Student: The target is the BTB domain of human zinc finger and BTB domain-containing protein 24: GQLVVHSDAHSDTVLASFEDQRKKGFLCDITLIVENVHFRAHKALLAASSEYFSMMFAEEGEIGQSIYMLEGMVADTFGILLEFIYTGYLHASEKSTEQILATAQFLKVYDLVKAYTDFQNNHS

The starting minibinder is: MSEEEDEGARIQRKPSPEAKELKKKFEGKRVRIIRKARPDEPSEGTVALVLYDLRDKKHYAMAKEDGRLVPDGIPIEEIVEIIEI

Structure prediction before any mutation:
């Protein structure tokens, strides 16, 4: 007969490896500039988690840009959002959550918006 | 600073003095906004950020109305009047 085997840990393991790569700049193919801070990242992961980046990279075709300046965003806020994309964890102060949520909404990182909304409904 | 496209970069093509002024005056503030599409229906909220969209090259006010963010933001060209309250 056929077998189906599943690993509950596999997706977390792969994502942790991508986070390690990001910290090292290894295999990163994009630089995001926010307030003169340079963030290295992976286009594939950004597109998988952000509809804004997915649409933008799809519009560029095979030869896309490697450096993007995100005017108006706050570097600390973007860094927290990027950490969420790579880990699933949002580590933020209460006073910065409004900017983080606005940035996530703009970039269409729906999982962050949903996770925060669910958190608010359970805590206040 | 001029927009630069010749080194594999995507950077804002034109600075917007209107966006800078809106950000300076109202970012982080509770405001009343009148939009072109609904001139008879002012809304109240907080301007969280003013952001530039590299895809359509427009600036957006990311505003929170009635405790929730306006989906897709408000293009600054749609704002007829904005007042701090």
């Amino acid at each position: 007969g056929q077998l189906v085997v599943h690993s509950d840990a596999h997706s977390d393991t792969v994502l942790a490896s991508f986070e390690d790569q990001r910290k090292k700049g290894f295999l990163c193919d994009i630089t995001l500039i926010v307030e003169n801070v340079h963030f290295r990242a992976h286009k594939a992961l950004l597109a998988a988690s952000s509809e804004y980046f997915s649409m933008m990279f799809a519009e560029e075709g095979e030869i896309g840009q490697s450096i993007y300046m995100l005017e108006g965003m706050v570097a600390d806020t973007f860094g927290i959002l990027l950490e969420f994309i790579y880990t699933g964890y949002l580590h933020a102060s209460e006073k910065s959550t409004e900017q983080i949520l606005a940035t996530a909404q703009f970039l269409k990182v729906y999982d962050l918006v949903k996770a925060y909304t669910d958190f608010q409904n359970n805590h206040s | 600073m001029s927009e630069e496209e010749d080194e594999g970069a995507r950077i804002q093509r034109k600075p917007s003095p209107e966006a800078k002024e809106l950000k300076k005056k109202f970012e982080g503030k509770r405001v009343r906004i009148i939009r072109k599409a609904r001139p008879d229906e002012p809304s109240e909220g907080t301007v969280a950020l003013v952001l530039y969209d590299l895809r359509d090259k427009k600036h957006y006010a990311m505003a929170k109305e009635d405790g929730r963010l306006v989906p897709d933001g408000i293009p600054i060209e749609e704002i007829v009047e904005i007042i701090e309250i």

How does it sit?

Tutor: The binder's second strand pairs with the backbone of target E71, and the following loop lays L54 and R55 against target M56 and its neighbours. Binder L51, D53, Y60 and M62 surround target F106, while an N-terminal loop runs along target Q65 to M69. Every structure and binding verdict here is computed, not measured.

Student: Each variant builds on the incumbent, the best design so far. What would you anticipate from the binder mutations L49→I/V50→P/R55→P?

Tutor: A large predicted decline, with no reliable placement on the target. Originally, binder L49 rests on target Q99 and R55 forms a salt bridge with target E59. Proline cannot make that bridge and may also distort the strand at 50, but these effects are inseparable here.

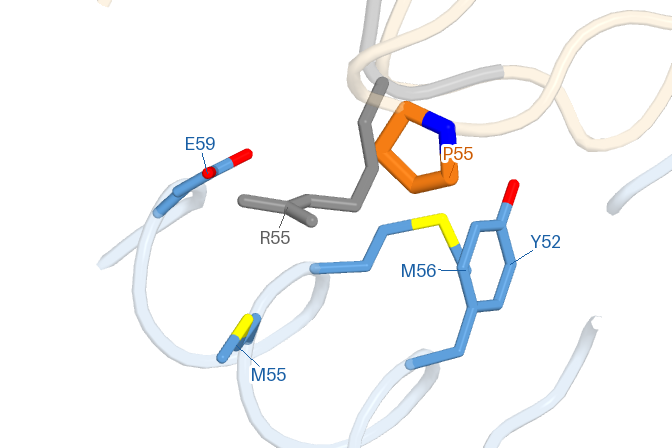
R55→P overlaid on the earlier pose, with the old side chain gray, the new one orange, and target Y52, M55, M56 and E59 blue. Here and below, any dashes link polar atoms that lie close in one sampled model; some don't hold up in repeat predictions, and the text doesn't count them.

Student: Does E5→D/R55→V hurt binding?

Tutor: Yes, severely, in the prediction. Binder position 5 makes no lasting contact either way. V55 still meets target Y52 and M56 but loses M55 and the E59 salt bridge, suggesting that arginine's reach and charge matter.

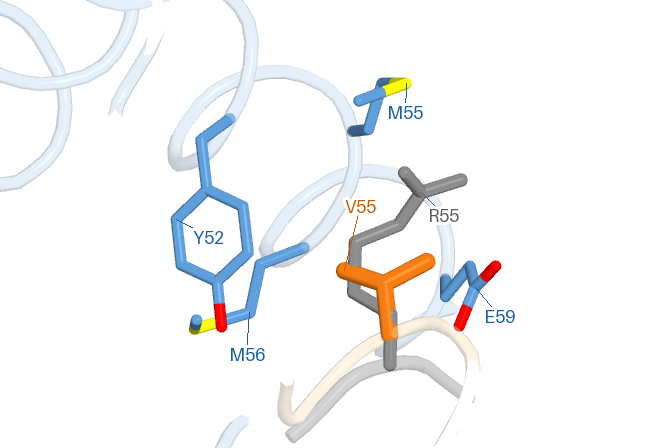
R55→V beside target Y52, M55, M56 and E59.

Student: My colleague thinks Y52→V/L54→I binds more poorly than the incumbent. Is that true?

Tutor: Yes, predicted binding is far weaker. Binder Y52 lies against target E71, and L54 against target M56 and Y68. Both replacements branch near the backbone and might fit awkwardly, though there is no dependable new pose to check.

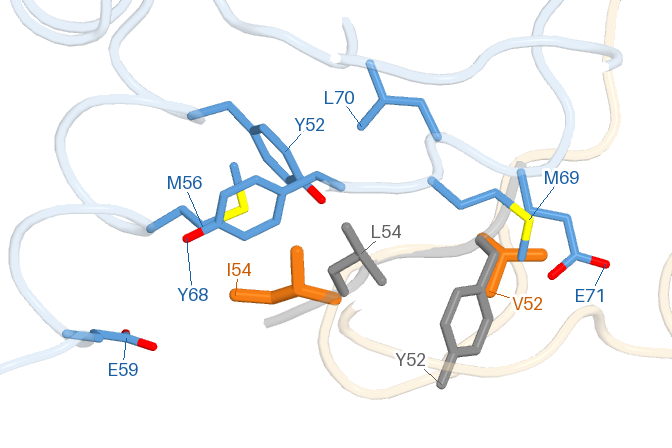
Y52→V/L54→I near target Y52, M56, Y68 and E71.

Student: With Y52→N/Y60→I, would the complex be more or less stable?

Tutor: Much less stable, as modelled, and its arrangement becomes uncertain. The binder gives up rings that lean on target E71 and F106. Smaller side chains may cover those surfaces poorly.

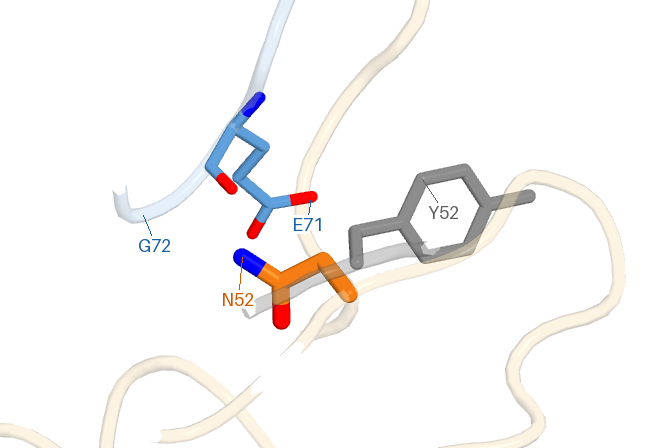
Y52→N overlaid on the earlier pose, by target E71 and G72.

Student: Give me a call on L51→A/K64→E: keep, cut or indifferent?

Tutor: Cut; predicted binding falls sharply. Alanine retains leucine's contact with target F106 but no longer reaches G72 or M73. Meanwhile, binder E64 brings a negative charge near target E98. Lost packing and repulsion could both contribute.

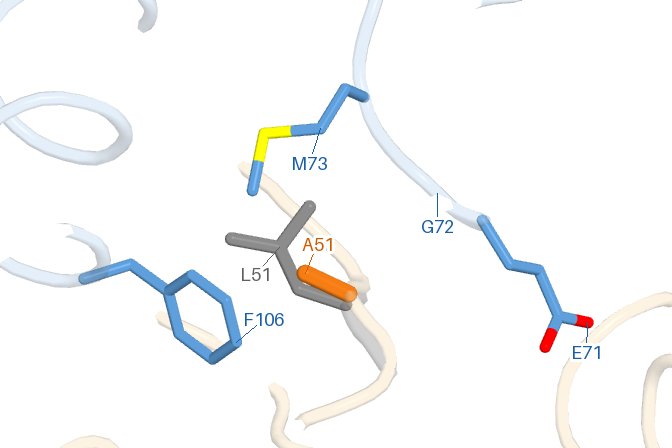
L51→A among target G72, M73 and F106.

Student: After I11→L/K23→R/L49→D, does the binder attach better?

Tutor: No, it is expected to attach far less well, and no convincing pose emerges. The original residues touch target M69, G72 and Q99 respectively. Partly burying a charge at binder position 49 is one possible cost.

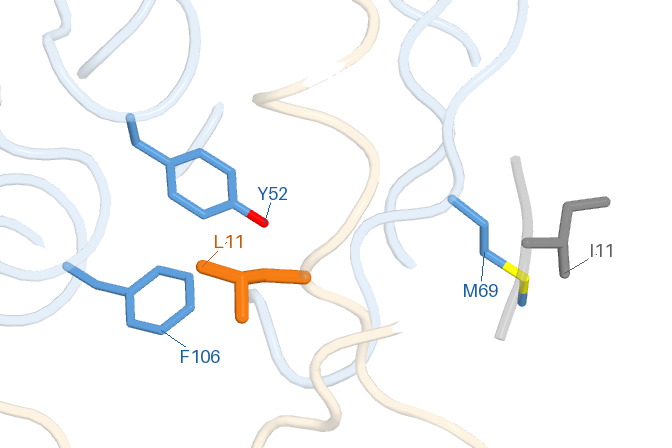
I11→L overlaid on the earlier pose, near target Y52, M69 and F106.

Student: What would you expect from A37→S/Y52→H/H59→W?

Tutor: A predicted improvement, so all three enter the incumbent. Binder H52 preserves the backbone pairing and packing with target E71. W59 trades histidine's hydrogen bond to that glutamate for packing against it, while S37 makes no persistent contact. The broad indole may help, but it isn't tested alone. Binder G8 loses its hydrogen bonds to target S66 and I67, so those appear dispensable.

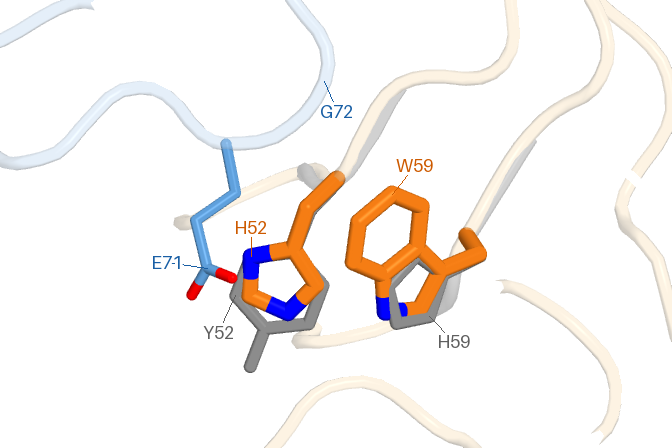
Y52→H/H59→W beside target E71 and G72.

Student: Does V50→N/L54→V hurt?

Tutor: Yes, computed binding drops steeply, leaving no trustworthy pose. Binder V50 only grazes target G72, whereas L54 nestles against target M56 and Y68. Valine may be too short there, although asparagine could also unsettle the strand.

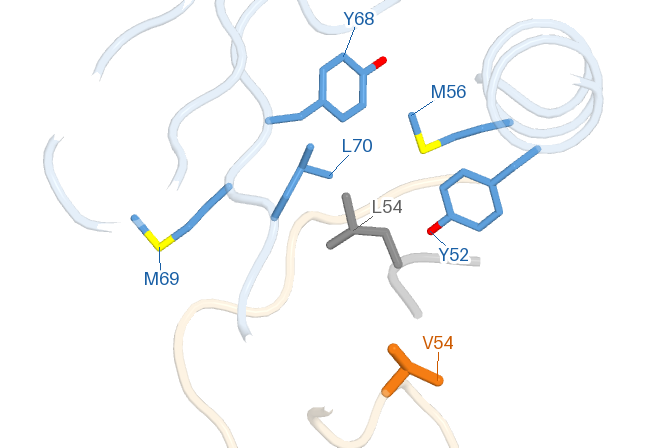
L54→V overlaid on the earlier pose, by target Y52, M56 and Y68.

Student: My colleague suspects L51→E/Y60→D weakens binding. Do you agree?

Tutor: Yes, the predicted loss is large, with no clear docking arrangement. Both original side chains contact target F106. Carboxylates are costly to strip of water, so they probably suit this hydrophobic patch badly.

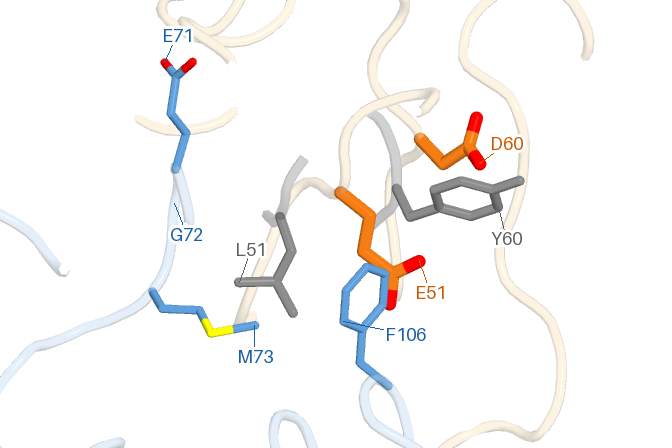
L51→E/Y60→D overlaid on the earlier pose, around target G72, M73 and F106.

Student: Would L69→E/V70→N make the complex more or less stable?

Tutor: More stable, by prediction, and this becomes the incumbent. Binder L69 gives up target L101, A102 and Q105, and the new residues merely brush the surface. However, binder P71 now settles onto target L101 and A102. The gain may come from the loop repositioning, since the new side chains' own contacts hardly explain it.

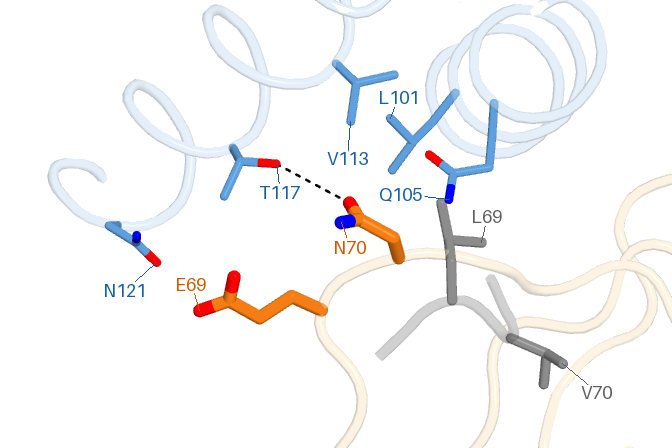
L69→E/V70→N near target L101, Q105, V113 and T117, with the old binder overlaid on the new pose.

Student: Keep, cut or indifferent on A19→D/H52→Y?

Tutor: Indifferent; predicted binding is flat, and the incumbent stays. Binder position 19 has no lasting contact, and either ring at 52 makes the same backbone pairing and packing with target E71. Histidine itself therefore seems an unlikely source of the earlier gain.

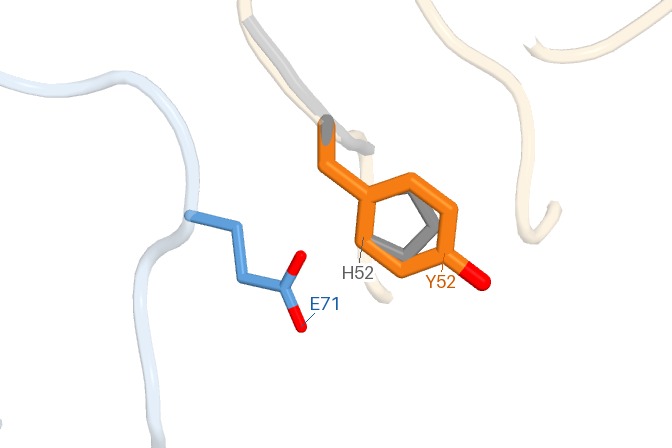
H52→Y against target E71.

Student: Does the binder attach better after L54→A/R55→N?

Tutor: No, less well, as modelled. Binder A54 keeps its backbone hydrogen bond to target Y52 but loses the packing on M56 and Y68. Binder N55 touches target Y52 and M56 without reaching M55 or E59. The shorter side chains seem to leave this patch underfilled.

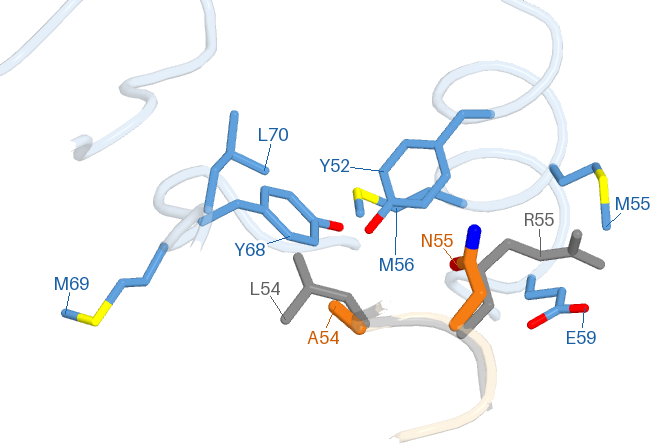
L54→A/R55→N beside target Y52, M55, M56, E59 and Y68.

Student: What outcome would you anticipate for L49→Q/V50→Q/N70→Y?

Tutor: A steep predicted decline. Yet binder Q49 keeps target Q99 and adds hydrogen bonds to G72 and T103, binder Y70 meets target Q105 and V113, and position 50 remains marginal. Binder K23 does lose its hydrogen bond to target G72, but the contacts don't readily explain so large a drop. Extra hydrogen bonds need not repay the cost of burying polar groups.

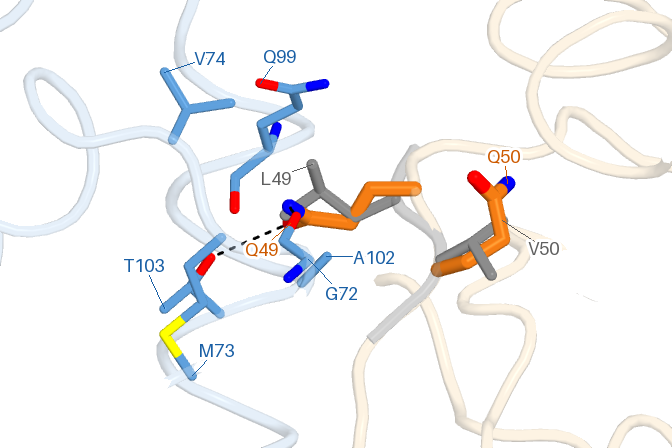
L49→Q/V50→Q near target G72, Q99, A102 and T103.

Student: Is E69→L/N70→L harmful?

Tutor: No, expected binding is essentially unchanged, so the incumbent stands. Binder L69 reclaims target L101, A102 and Q105, while binder P71 lets go of the first two. Leucine and proline look like alternative ways to cover one patch.

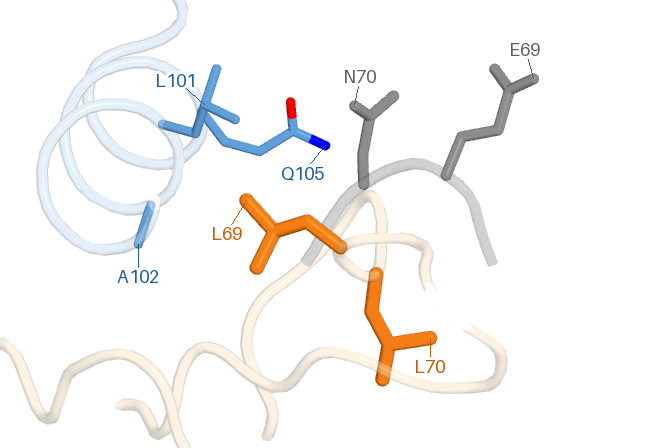
E69→L/N70→L by target L101, A102 and Q105, with the old binder overlaid on the new pose.

Student: My colleague expects W59→K/P71→T to bind more poorly. Does it?

Tutor: Yes, according to the prediction. Binder W59 rests on target E71 and G72, where lysine finds no stable contact despite its complementary charge. Binder T71 hydrogen-bonds to target Q105 but abandons L101 and A102. At both sites, packing may be worth more than polarity.

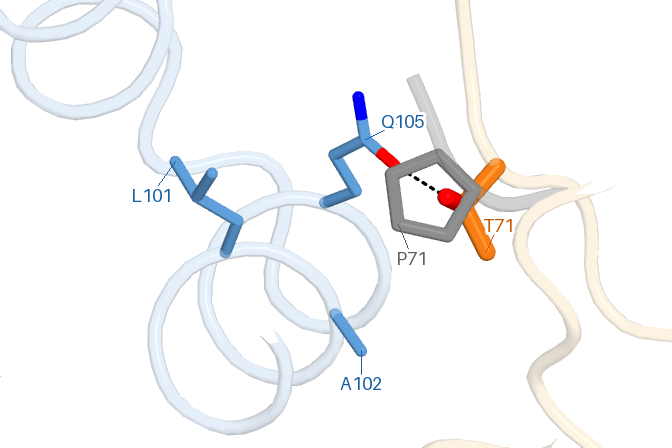
P71→T beside target L101, A102 and Q105.

Student: With K23→L/R55→Y, is the complex more or less stable?

Tutor: Less stable, as computed. Leucine cannot donate lysine's hydrogen bond to the backbone of target G72. Binder Y55 touches target E59 without a salt bridge and loses arginine's packing on target Y52, M55 and M56. Either loss could matter.

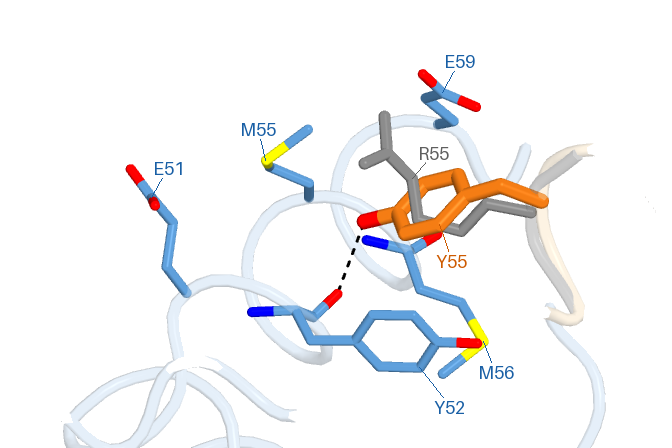
R55→Y near target Y52, M55, M56 and E59.

Student: What is your call on K14→I/W59→N/M62→W?

Tutor: Cut; modelled binding is much worse. Binder position 14 stays out of steady contact, and N59 loses the packing on target E71 and G72. Binder W62 meets target A102, Q105 and F106 just as methionine does, so its bulk gains no new partner. Removing W59 again accompanies a decline, though crowding at 62 is also possible.

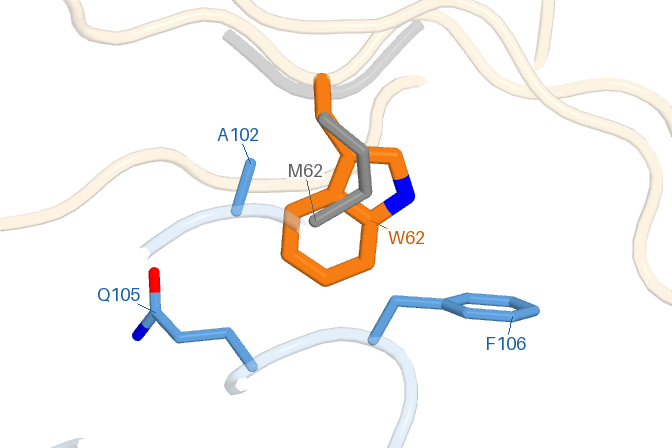
M62→W against target A102, Q105 and F106.

Student: After N70→V/D72→E, does the binder attach better than before?

Tutor: Yes, it is predicted to, and both mutations are kept. Binder V70 packs against target Q105 and V113, which asparagine only skims, and binder Y60 regains target F106. Binder position 72 loses a faint contact with target Q105. Valine's packing is a plausible cause, but it is not isolated and may depend on the rearranged loop, since the starting V70 scarcely reaches the target.

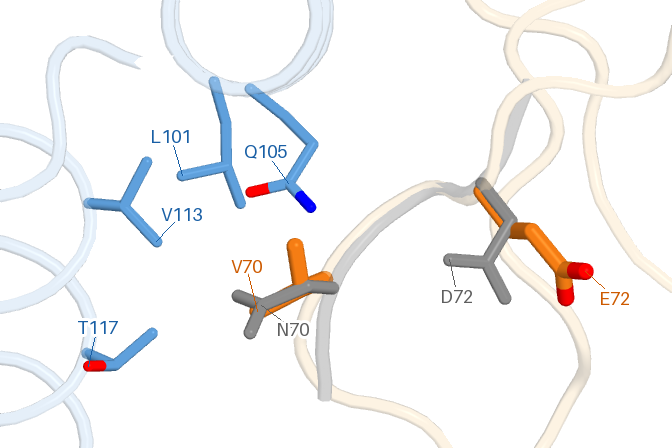
N70→V/D72→E near target L101, Q105, V113 and T117.

Student: Which design is best overall?

Tutor: This latest incumbent: MSEEEDEGARIQRKPSPEAKELKKKFEGKRVRIIRKSRPDEPSEGTVALVLHDLRDKKWYAMAKEDGREVPEGIPIEEIVEIIEI

It carries A37→S/Y52→H/H59→W/L69→E/D72→E, with position 70 back to valine. Its predicted binding is far better than the starting design's, and the interface is modelled with confidence.

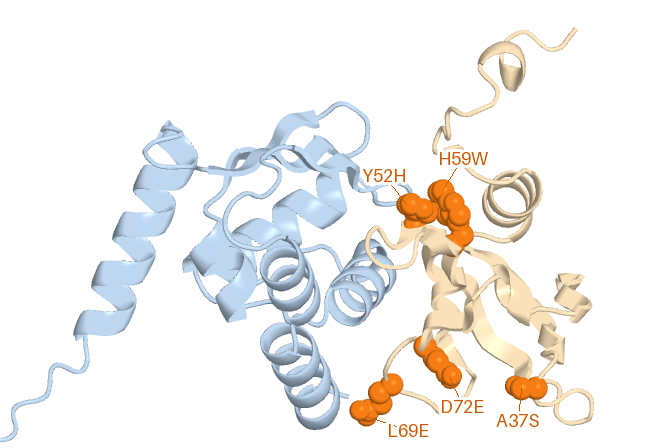
The final complex, with the target pale blue, the binder pale orange and side chains that differ from the start as orange spheres.

Student: So what does this target want from a binder?

Tutor: The predictions favor hydrophobic cover for target F106 from binder L51, Y60 and M62, with L49 nearby on target Q99. They favor binder D53 hydrogen-bonding to target Y52, a leucine at 54 against target M56 and Y68, and a long, positive arginine at 55 reaching target E59. Around target E71 and G72, the preferred binder offers histidine or tyrosine at 52 with its backbone pairing intact, tryptophan at 59 and lysine at 23. Compact, nonpolar V70 and P71 in the binder loop cover target L101, A102, Q105 and V113.

Because the mutations come in groups, these individual preferences are inferences. Still, the predictions argue against proline in the second strand or the loop after it, shortening binder 51, 54 or 55, placing acids beside target F106 or E98, and trading the central packing for polar side chains.